# Side-chain substitutions in a nanobody against a bacterial DUF503 protein

Target, a bacterial DUF503 domain-containing protein: MKCCLGLLTVELHFGESRSLKDRRRIMNSVKERIRQRFNVSVAEADFGDVWQRGGLIISGAAVTPAAVEQCFRSLLSFLEEDPRILVISPQIRYYE

Starting nanobody (VHH): QVQLQESGGGLVQAGGSLRLSCATSTHTLSRFNMAWFRQAPGKEREFVAVLKAIGDSTDYANSVKNRFTISRDNAKNTVYLQMNSLKPEDTAVYYCAAQGRRVRLSPDGNSFNWGQGTQVTVSS

Co-folded model of the target and the binder:
Amino acid sequence: MKCCLGLLTVELHFGESRSLKDRRRIMNSVKERIRQRFNVSVAEADFGDVWQRGGLIISGAAVTPAAVEQCFRSLLSFLEEDPRILVISPQIRYYE
Amino acid sequence: QVQLQESGGGLVQAGGSLRLSCATSTHTLSRFNMAWFRQAPGKEREFVAVLKAIGDSTDYANSVKNRFTISRDNAKNTVYLQMNSLKPEDTAVYYCAAQGRRVRLSPDGNSFNWGQGTQVTVSS
Repeated sequence: MKCCLGLLTVELHFGESRSLKDRRRIMNSVKERIRQRFNVSVAEADFGDVWQRGGLIISGAAVTPAAVEQCFRSLLSFLEEDPRILVISPQIRYYE
Repeated sequence: QVQLQESGGGLVQAGGSLRLSCATSTHTLSRFNMAWFRQAPGKEREFVAVLKAIGDSTDYANSVKNRFTISRDNAKNTVYLQMNSLKPEDTAVYYCAAQGRRVRLSPDGNSFNWGQGTQVTVSS
């Protein structure tokens, strides 16, 4: 049986953050919108002391690496349309 | 690949102003997220400003908000960073960066095309 697990890590910059509360609200919104549109697992990476920066850890499974990449490409395109964030370091790894 | 060349760096006294320019090789500058990053000695490269392709929206690092302004001139294929009220803490190499709307996926996470950088030194 052919299968592939993909891991996508993304660093996000949040624009003019008025507070840590605003960043949390935007990040929660982004995570919820991803879960609603994509069949993936989403977790938040810890960036600690830097409140304009955040991170997402995303995993997805498919039958091939190409199918995983297509899913993650669509997910990144979705994130790139959000004016509240800038995608900085999208990094992909495959596990077969 | 978009090619980028920064200019306008130099030595300036605290409280002064500089305008950095980034000449680009693209005729379609409005289709890119255009950003400035900076790197001080011994520090990681850090975000300064972005002008996003979508909506022409701008965002700034908190440390430069209300002092720096990013802009572009599509006719000249050039991006600018106006730097006012400069502080010694602003001393760094400044990099122009371009990111296409289709962000690259790679094992190393590099999603920008980078210029060579221009030195800005702010003296007391």

The site combined a target helix (F72, R73, L76, E80), a stretch of strand and loop (I85 to I92), and a patch around H13 and G15. The binder's CDR3 lay against the helix and strand, while CDR2 and framework residues covered G15, L86 and their surroundings. Numbering is sequential along each chain and follows no antibody scheme.

All structures and outcomes here came from structure prediction, and binding was never measured. Each variant was compared with the parent sequence, the best design up to that point.

## 1. S57T/D59H

S57T/D59H likely favored complex formation by a large margin. In CDR2, D59 had packed on target G15 and hydrogen-bonded to the E16 backbone. H59 bonded to the backbone at target G15 and P83 and packed on G15 and I85, whereas T57 only grazed P83. A ring that both packs and hydrogen-bonds plausibly suited this patch, although neither substitution was tested alone. Both entered the parent sequence.

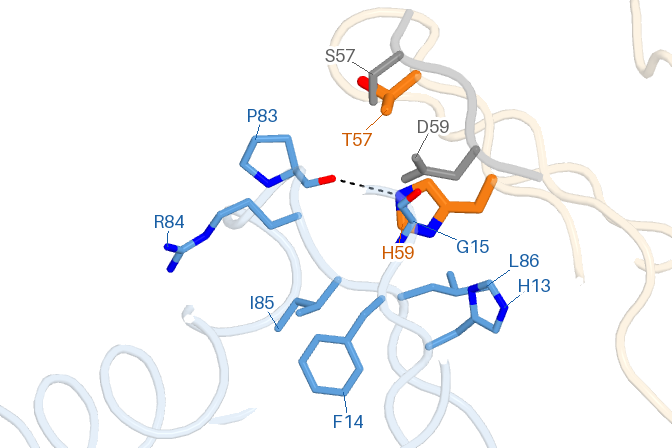
D59H and S57T near target G15, P83 and I85, with old side chains gray, new ones orange and target residues blue. Here and below, any dashes link polar atoms that lie close in one sampled model; the description keeps to bonds found in a majority of the models.

## 2. R104Y

The R104Y variant was predicted to bind the target far worse. At this CDR3 position, arginine and tyrosine alike only brushed target P90, so the contacts did not explain the loss. R104 stayed.

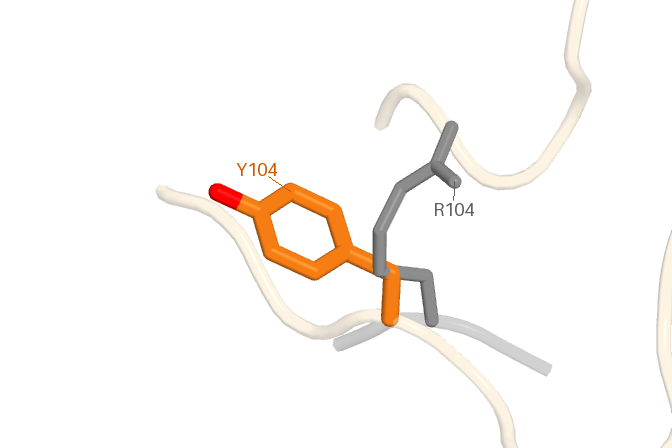
R104Y, with no target residue close enough to be drawn.

## 3. S30N/F32Y/L105M

Under S30N/F32Y/L105M, the interface was predicted to become stronger. Neither CDR1 position made steady target contact, before or after. In CDR3, M105 retained leucine's packing on target F72, L76 and I92, and traded P90 for L8 and R73. Methionine's longer, flexible chain may have reached further between helix and strand, though the CDR1 changes could also have contributed. All three were carried forward.

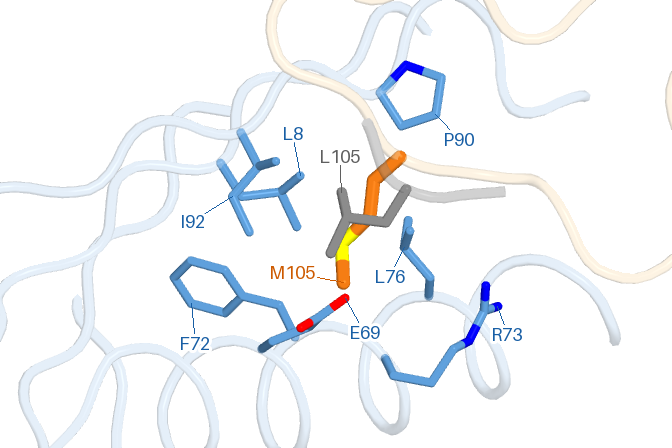
L105M among target L8, F72, R73, L76 and I92.

## 4. R102D/M105I

R102D/M105I likely disfavored complex formation. In CDR3, R102 had rested on target R73 despite their like charges; D102 just touched S77. The shorter, branched I105 gained target Q91 but lost L8 and R73, and the binder's V103 backbone lost its hydrogen bonds to target R73 and E80. Relieving the repulsion apparently did not offset these losses. The parent sequence was kept.

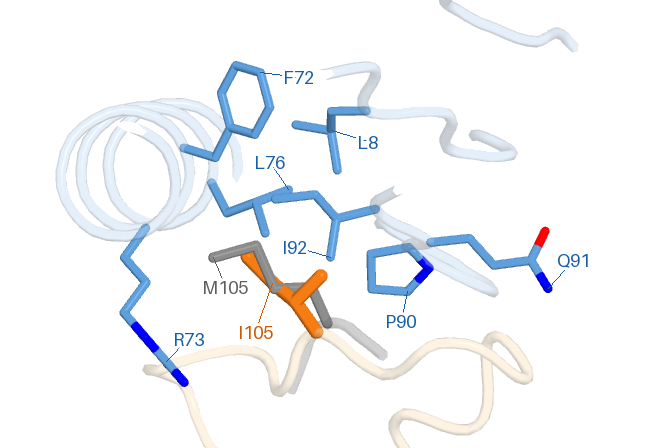
M105I beside target L8, F72, L76, Q91 and I92.

## 5. V103I

The V103I variant was predicted to bind better. In CDR3, valine had packed on target E80 and P90; isoleucine packed on E80 and V87, keeping the backbone hydrogen bond to R73 but not that to E80. Binder N33 and K52 gained hydrogen bonds to target E80, and binder I54 packed on E81. The extra carbon may have seated the loop better. This variant became the parent sequence.

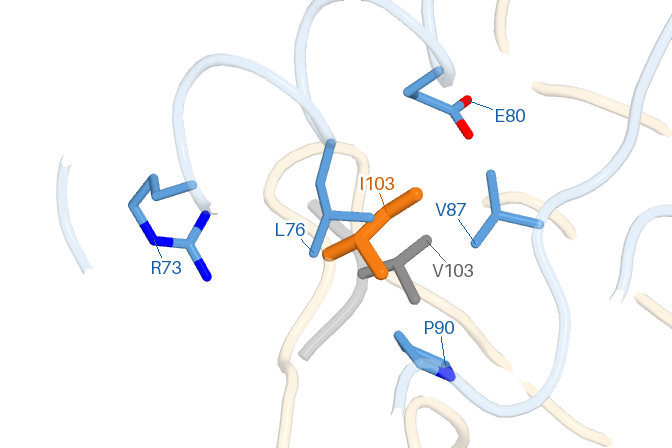
V103I near target R73, E80, V87 and P90.

## 6. R104Q/M105L

Under R104Q/M105L, the modelled interface became weaker. Q104, like arginine, hardly met the target. M105 had by now spanned target L8, E69, F72, R73, L76, P90 and I92, but leucine retained only L76, P90 and I92, and binder S106 lost its backbone bond to P90. Poorer filling at 105 was the likelier cause. Neither substitution was adopted.

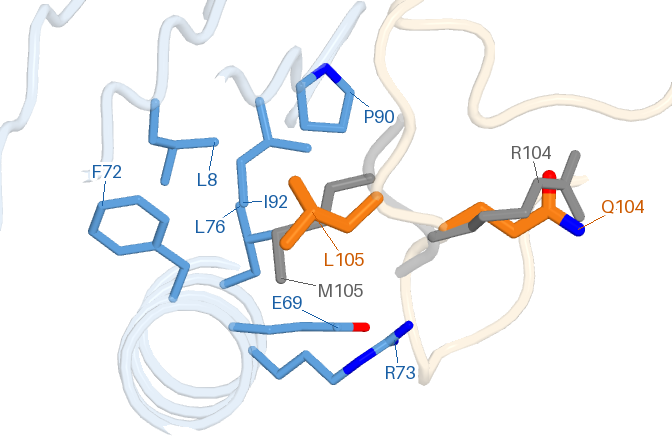
M105L and R104Q with target L8, E69, F72, L76 and I92.

## 7. R102L/S106E

R102L/S106E likely hindered complex formation. L102 left target R73 and packed on E80 and V87, which binder I103 gave up. S106 had paired backbone to backbone with target P90 and I92, but E106 made no steady contact, and binder P107 took over at I92. CDR3 seemed to have slipped along the strand. The parent sequence stood.

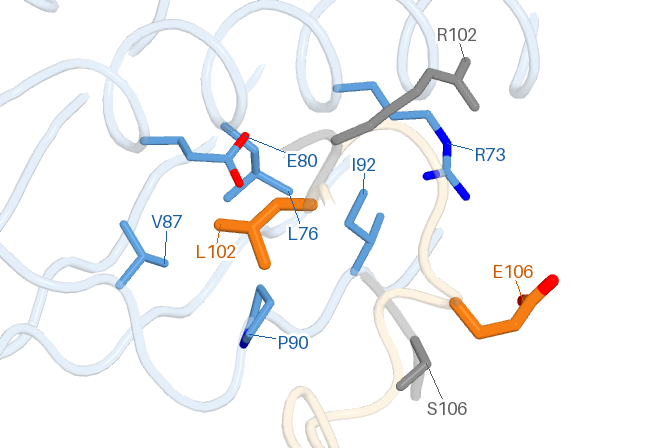
R102L and S106E near target R73, E80, V87, P90 and I92.

## 8. H59R/R102Y/I103V

The H59R/R102Y/I103V variant was predicted to bind far worse, and the model could not place it reliably. It removed the histidine at target G15 and P83, replaced the arginine on R73, and reversed the favorable substitution at 103. Their separate effects could not be resolved, and none was kept.

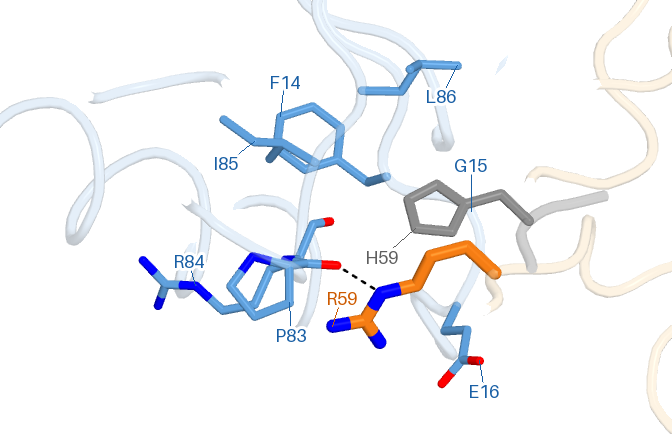
H59R near target G15, E16, P83 and I85.

## 9. N33G/R101F

Under N33G/R101F, the predicted interface became much weaker, with no dependable binding geometry. N33 in CDR1 had hydrogen-bonded to target E80, and R101 in CDR3 had formed a salt bridge with it. Neither glycine nor phenylalanine has a side chain that can partner a carboxylate this way, which probably mattered. N33 and R101 remained.

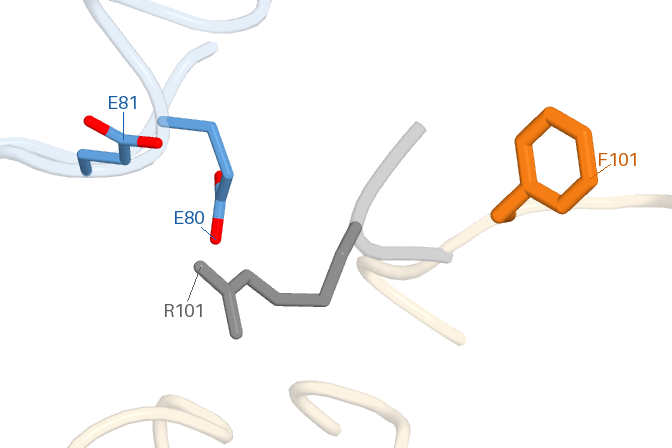
R101F, laid onto the parent's pose, beside target E80 and E81.

## 10. R104K

R104K likely left complex formation about unchanged. Arginine had skimmed target R73 and P90, and lysine skimmed only P90. Preserving a long, positive side chain may have sufficed at this peripheral position. The parent sequence kept R104.

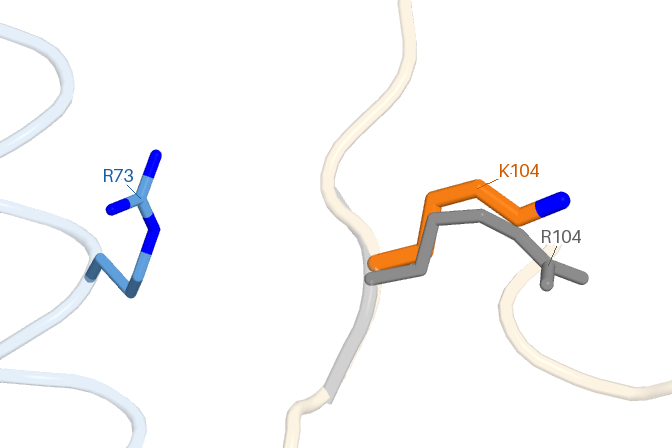
R104K beside target R73.

## 11. H59D/M105L

The H59D/M105L variant, which restored two starting residues, was predicted to bind far worse. D59 held only target G15, losing P83, R84 and I85, while L105 again lost L8, E69, F72 and R73. The drop exceeded that of variant 6, which shared M105L, suggesting that histidine mattered too. Both reversions were discarded.

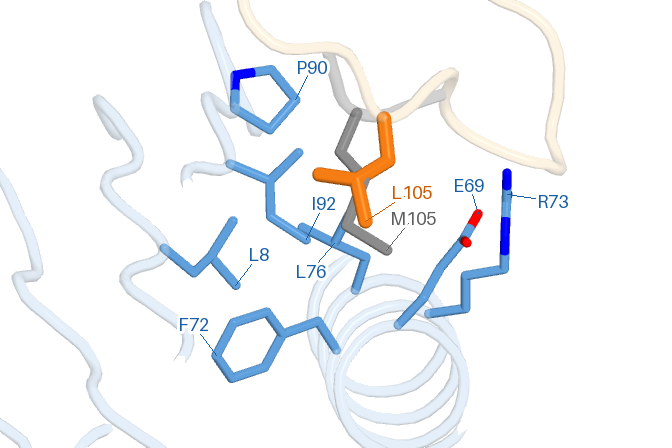
M105L among target L8, F72, R73, L76 and I92.

## 12. H59T/P107V

Under H59T/P107V, the interface was expected to weaken. T59 still packed on target G15, but lacked histidine's hydrogen bonds and its packing on R84 and I85. In CDR3, V107 preserved proline's backbone bond to target Q91. The contacts thus pointed to threonine's short reach, although losing proline's rigidity could also have cost something. The parent sequence was retained.

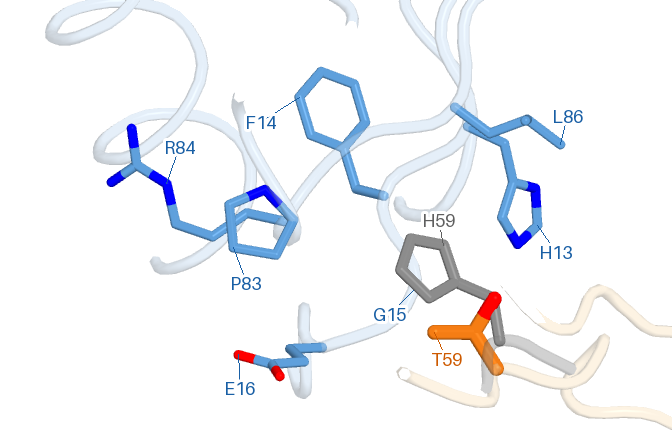
H59T near target G15, P83 and R84.

## 13. K52A/D108L

K52A/D108L likely disfavored complex formation strongly, and no reliable pose emerged. K52 in CDR2 had hydrogen-bonded to the target backbone at E80, D82 and I85, which alanine's methyl cannot do. D108 in CDR3 had only grazed target Q91, making the lysine the more probable source of the loss. Neither change was kept.

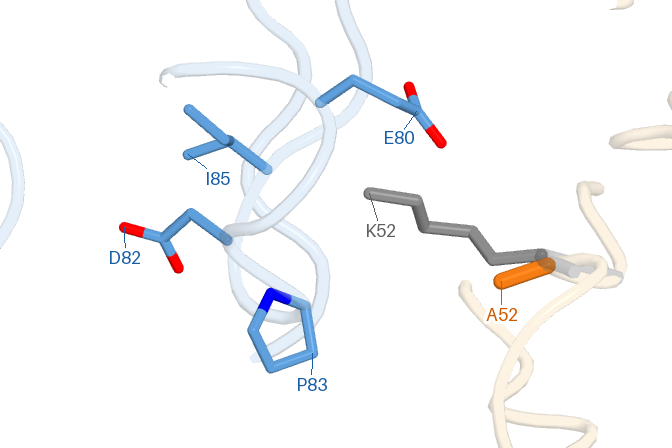
K52A, laid onto the parent's pose, with target E80, D82 and I85.

## 14. R102W/R104M/G109R

The R102W/R104M/G109R variant was predicted to bind far worse and had no trustworthy placement. The original CDR3 residues had lain on target R73 (102) or lightly touched the region around P90 (104 and 109). Tryptophan's bulk or the loss of glycine's flexibility might have distorted the loop. The parent sequence was unchanged.

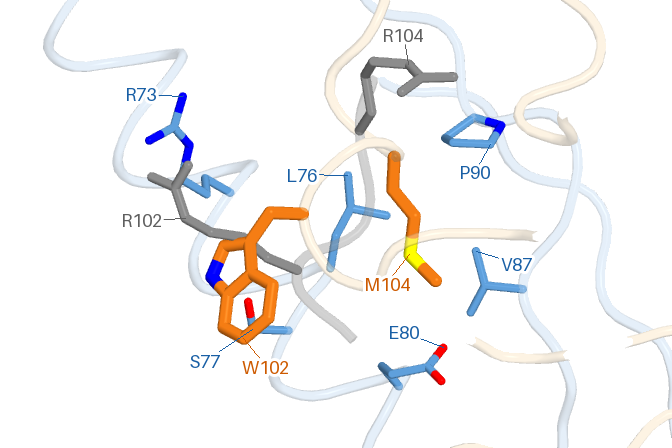
R102W and R104M near target R73, L76, E80 and P90.

## 15. R102E

Under R102E, the modelled interface became neither stronger nor weaker. Glutamate removed the like-charge pairing with target R73 but scarcely touched that residue, and binder R101 lost its salt bridge to target E80. Gain and loss may have cancelled. R102 was retained.

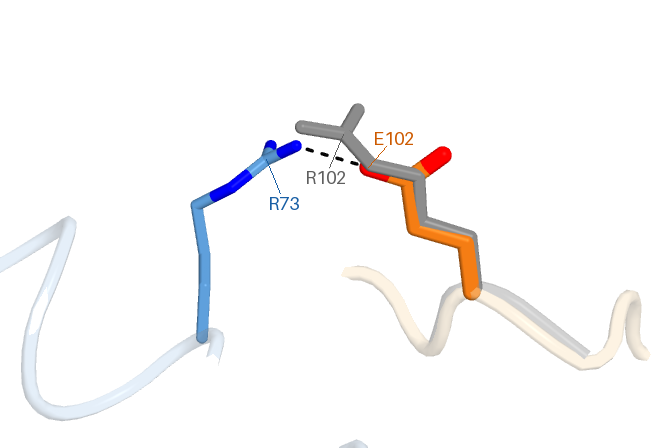
R102E beside target R73.

## 16. M105R/S106D/G109Y

M105R/S106D/G109Y likely disfavored complex formation heavily, leaving the pose uncertain. It put a charge where M105 had packed on target F72, L76 and I92, altered the residue paired with the target strand, and added a ring where glycine had skirted S89 to Q91. Burying arginine was plausibly costly, but was not tested alone. None was carried forward.

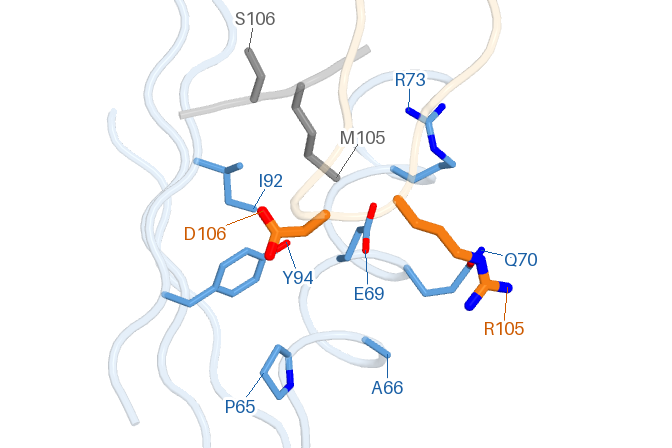
M105R and S106D, laid onto the parent's pose, near target E69, R73, I92 and Y94.

## 17. R101Y

The R101Y variant was predicted to bind worse. Arginine had packed on target E80 and formed a salt bridge with it, whereas tyrosine made no lasting contact. This single substitution supported a role for R101, although variant 15 had lost the same bridge without net harm. R101 stayed.

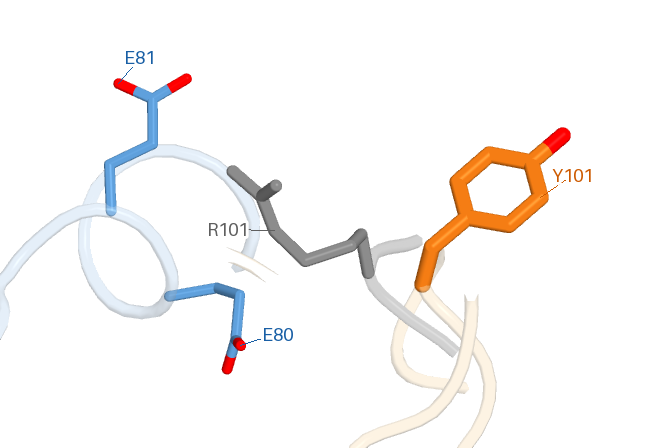
R101Y beside target E80 and E81.

## 18. R101D/F112L

Under R101D/F112L, the predicted interface became far weaker, and the binder could not be positioned with confidence. Aspartate replaced the partner of target E80 with a like charge, which would be expected to repel it. F112, late in CDR3, had only brushed target V87, but might have supported the loop. Both substitutions were dropped.

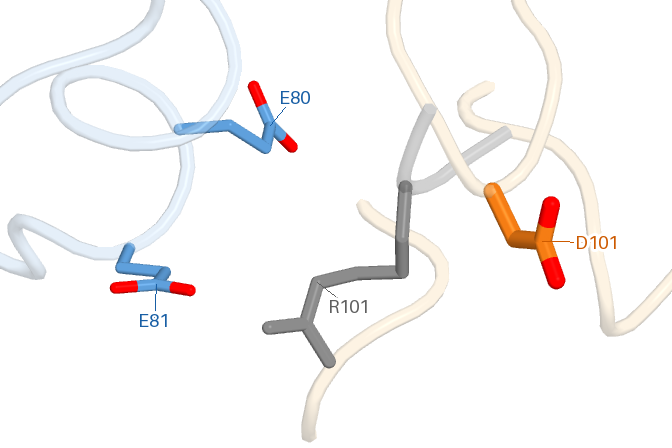
R101D beside target E80 and E81.

## 19. I54N/I103R/D108H

I54N/I103R/D108H likely disfavored complex formation greatly, with no well-defined pose. I54 in CDR2 had packed on target E81, I103 on E80 and V87, and D108 had lightly touched Q91. Exchanging both isoleucines for polar or charged residues probably spoiled that packing, though the effects were not separated. The parent sequence was kept.

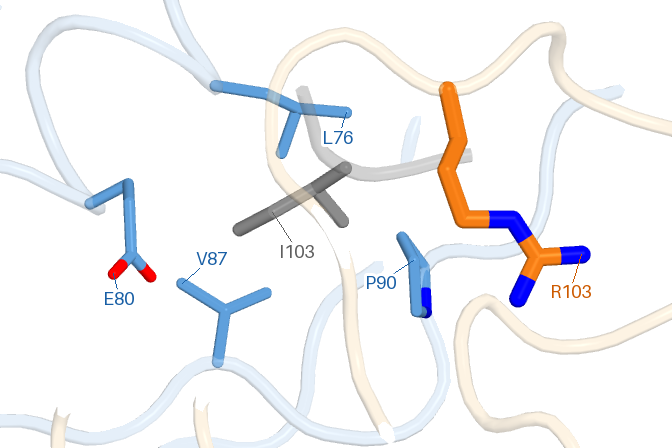
I103R, laid onto the parent's pose, near target L76, E80, V87 and P90.

## What the target wants from a binder

The best design was variant 5, which carried S30N/F32Y/S57T/D59H/V103I/L105M. It had a confidently modelled interface and was predicted to bind far better than the start.

Final sequence: QVQLQESGGGLVQAGGSLRLSCATSTHTLNRYNMAWFRQAPGKEREFVAVLKAIGDTTHYANSVKNRFTISRDNAKNTVYLQMNSLKPEDTAVYYCAAQGRRIRMSPDGNSFNWGQGTQVTVSS

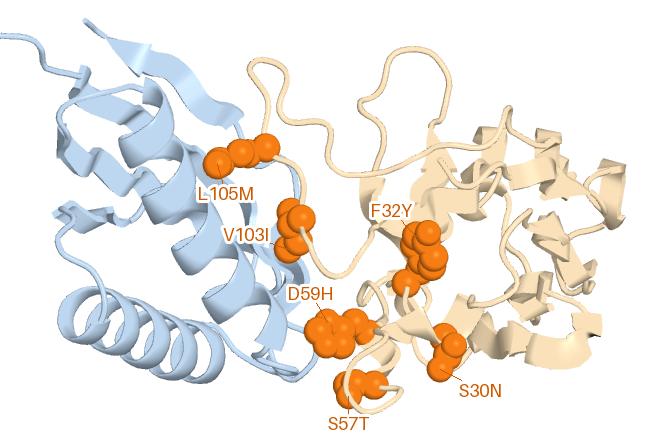
The final complex, with the target pale blue, the binder pale orange and side chains that differ from the start as orange spheres.

The predictions favored a long, flexible, nonpolar methionine at binder position 105, against target L8, F72, L76 and I92, and isoleucine over valine at 103, against target V87 and E80. Beside these, binder S106 and P107 held the target strand through backbone hydrogen bonds, while framework F47 and CDR2 V50 covered target L86.

On the polar side, they favored histidine at 59 for the target backbone at G15 and P83, lysine at 52 for the backbone from E80 to I85, and R101 with N33 for the E80 carboxylate. Only positions 101 and 103 among these had the support of single substitutions; the rest were inferred from combined changes and contacts.

The predictions argued against an aromatic or acidic residue at 101, tyrosine at 104, and combinations that shortened 52, 59 or 105 or put a charge at 103 or 105. Lysine at 104 and glutamate at 102 were tolerated but brought no predicted gain.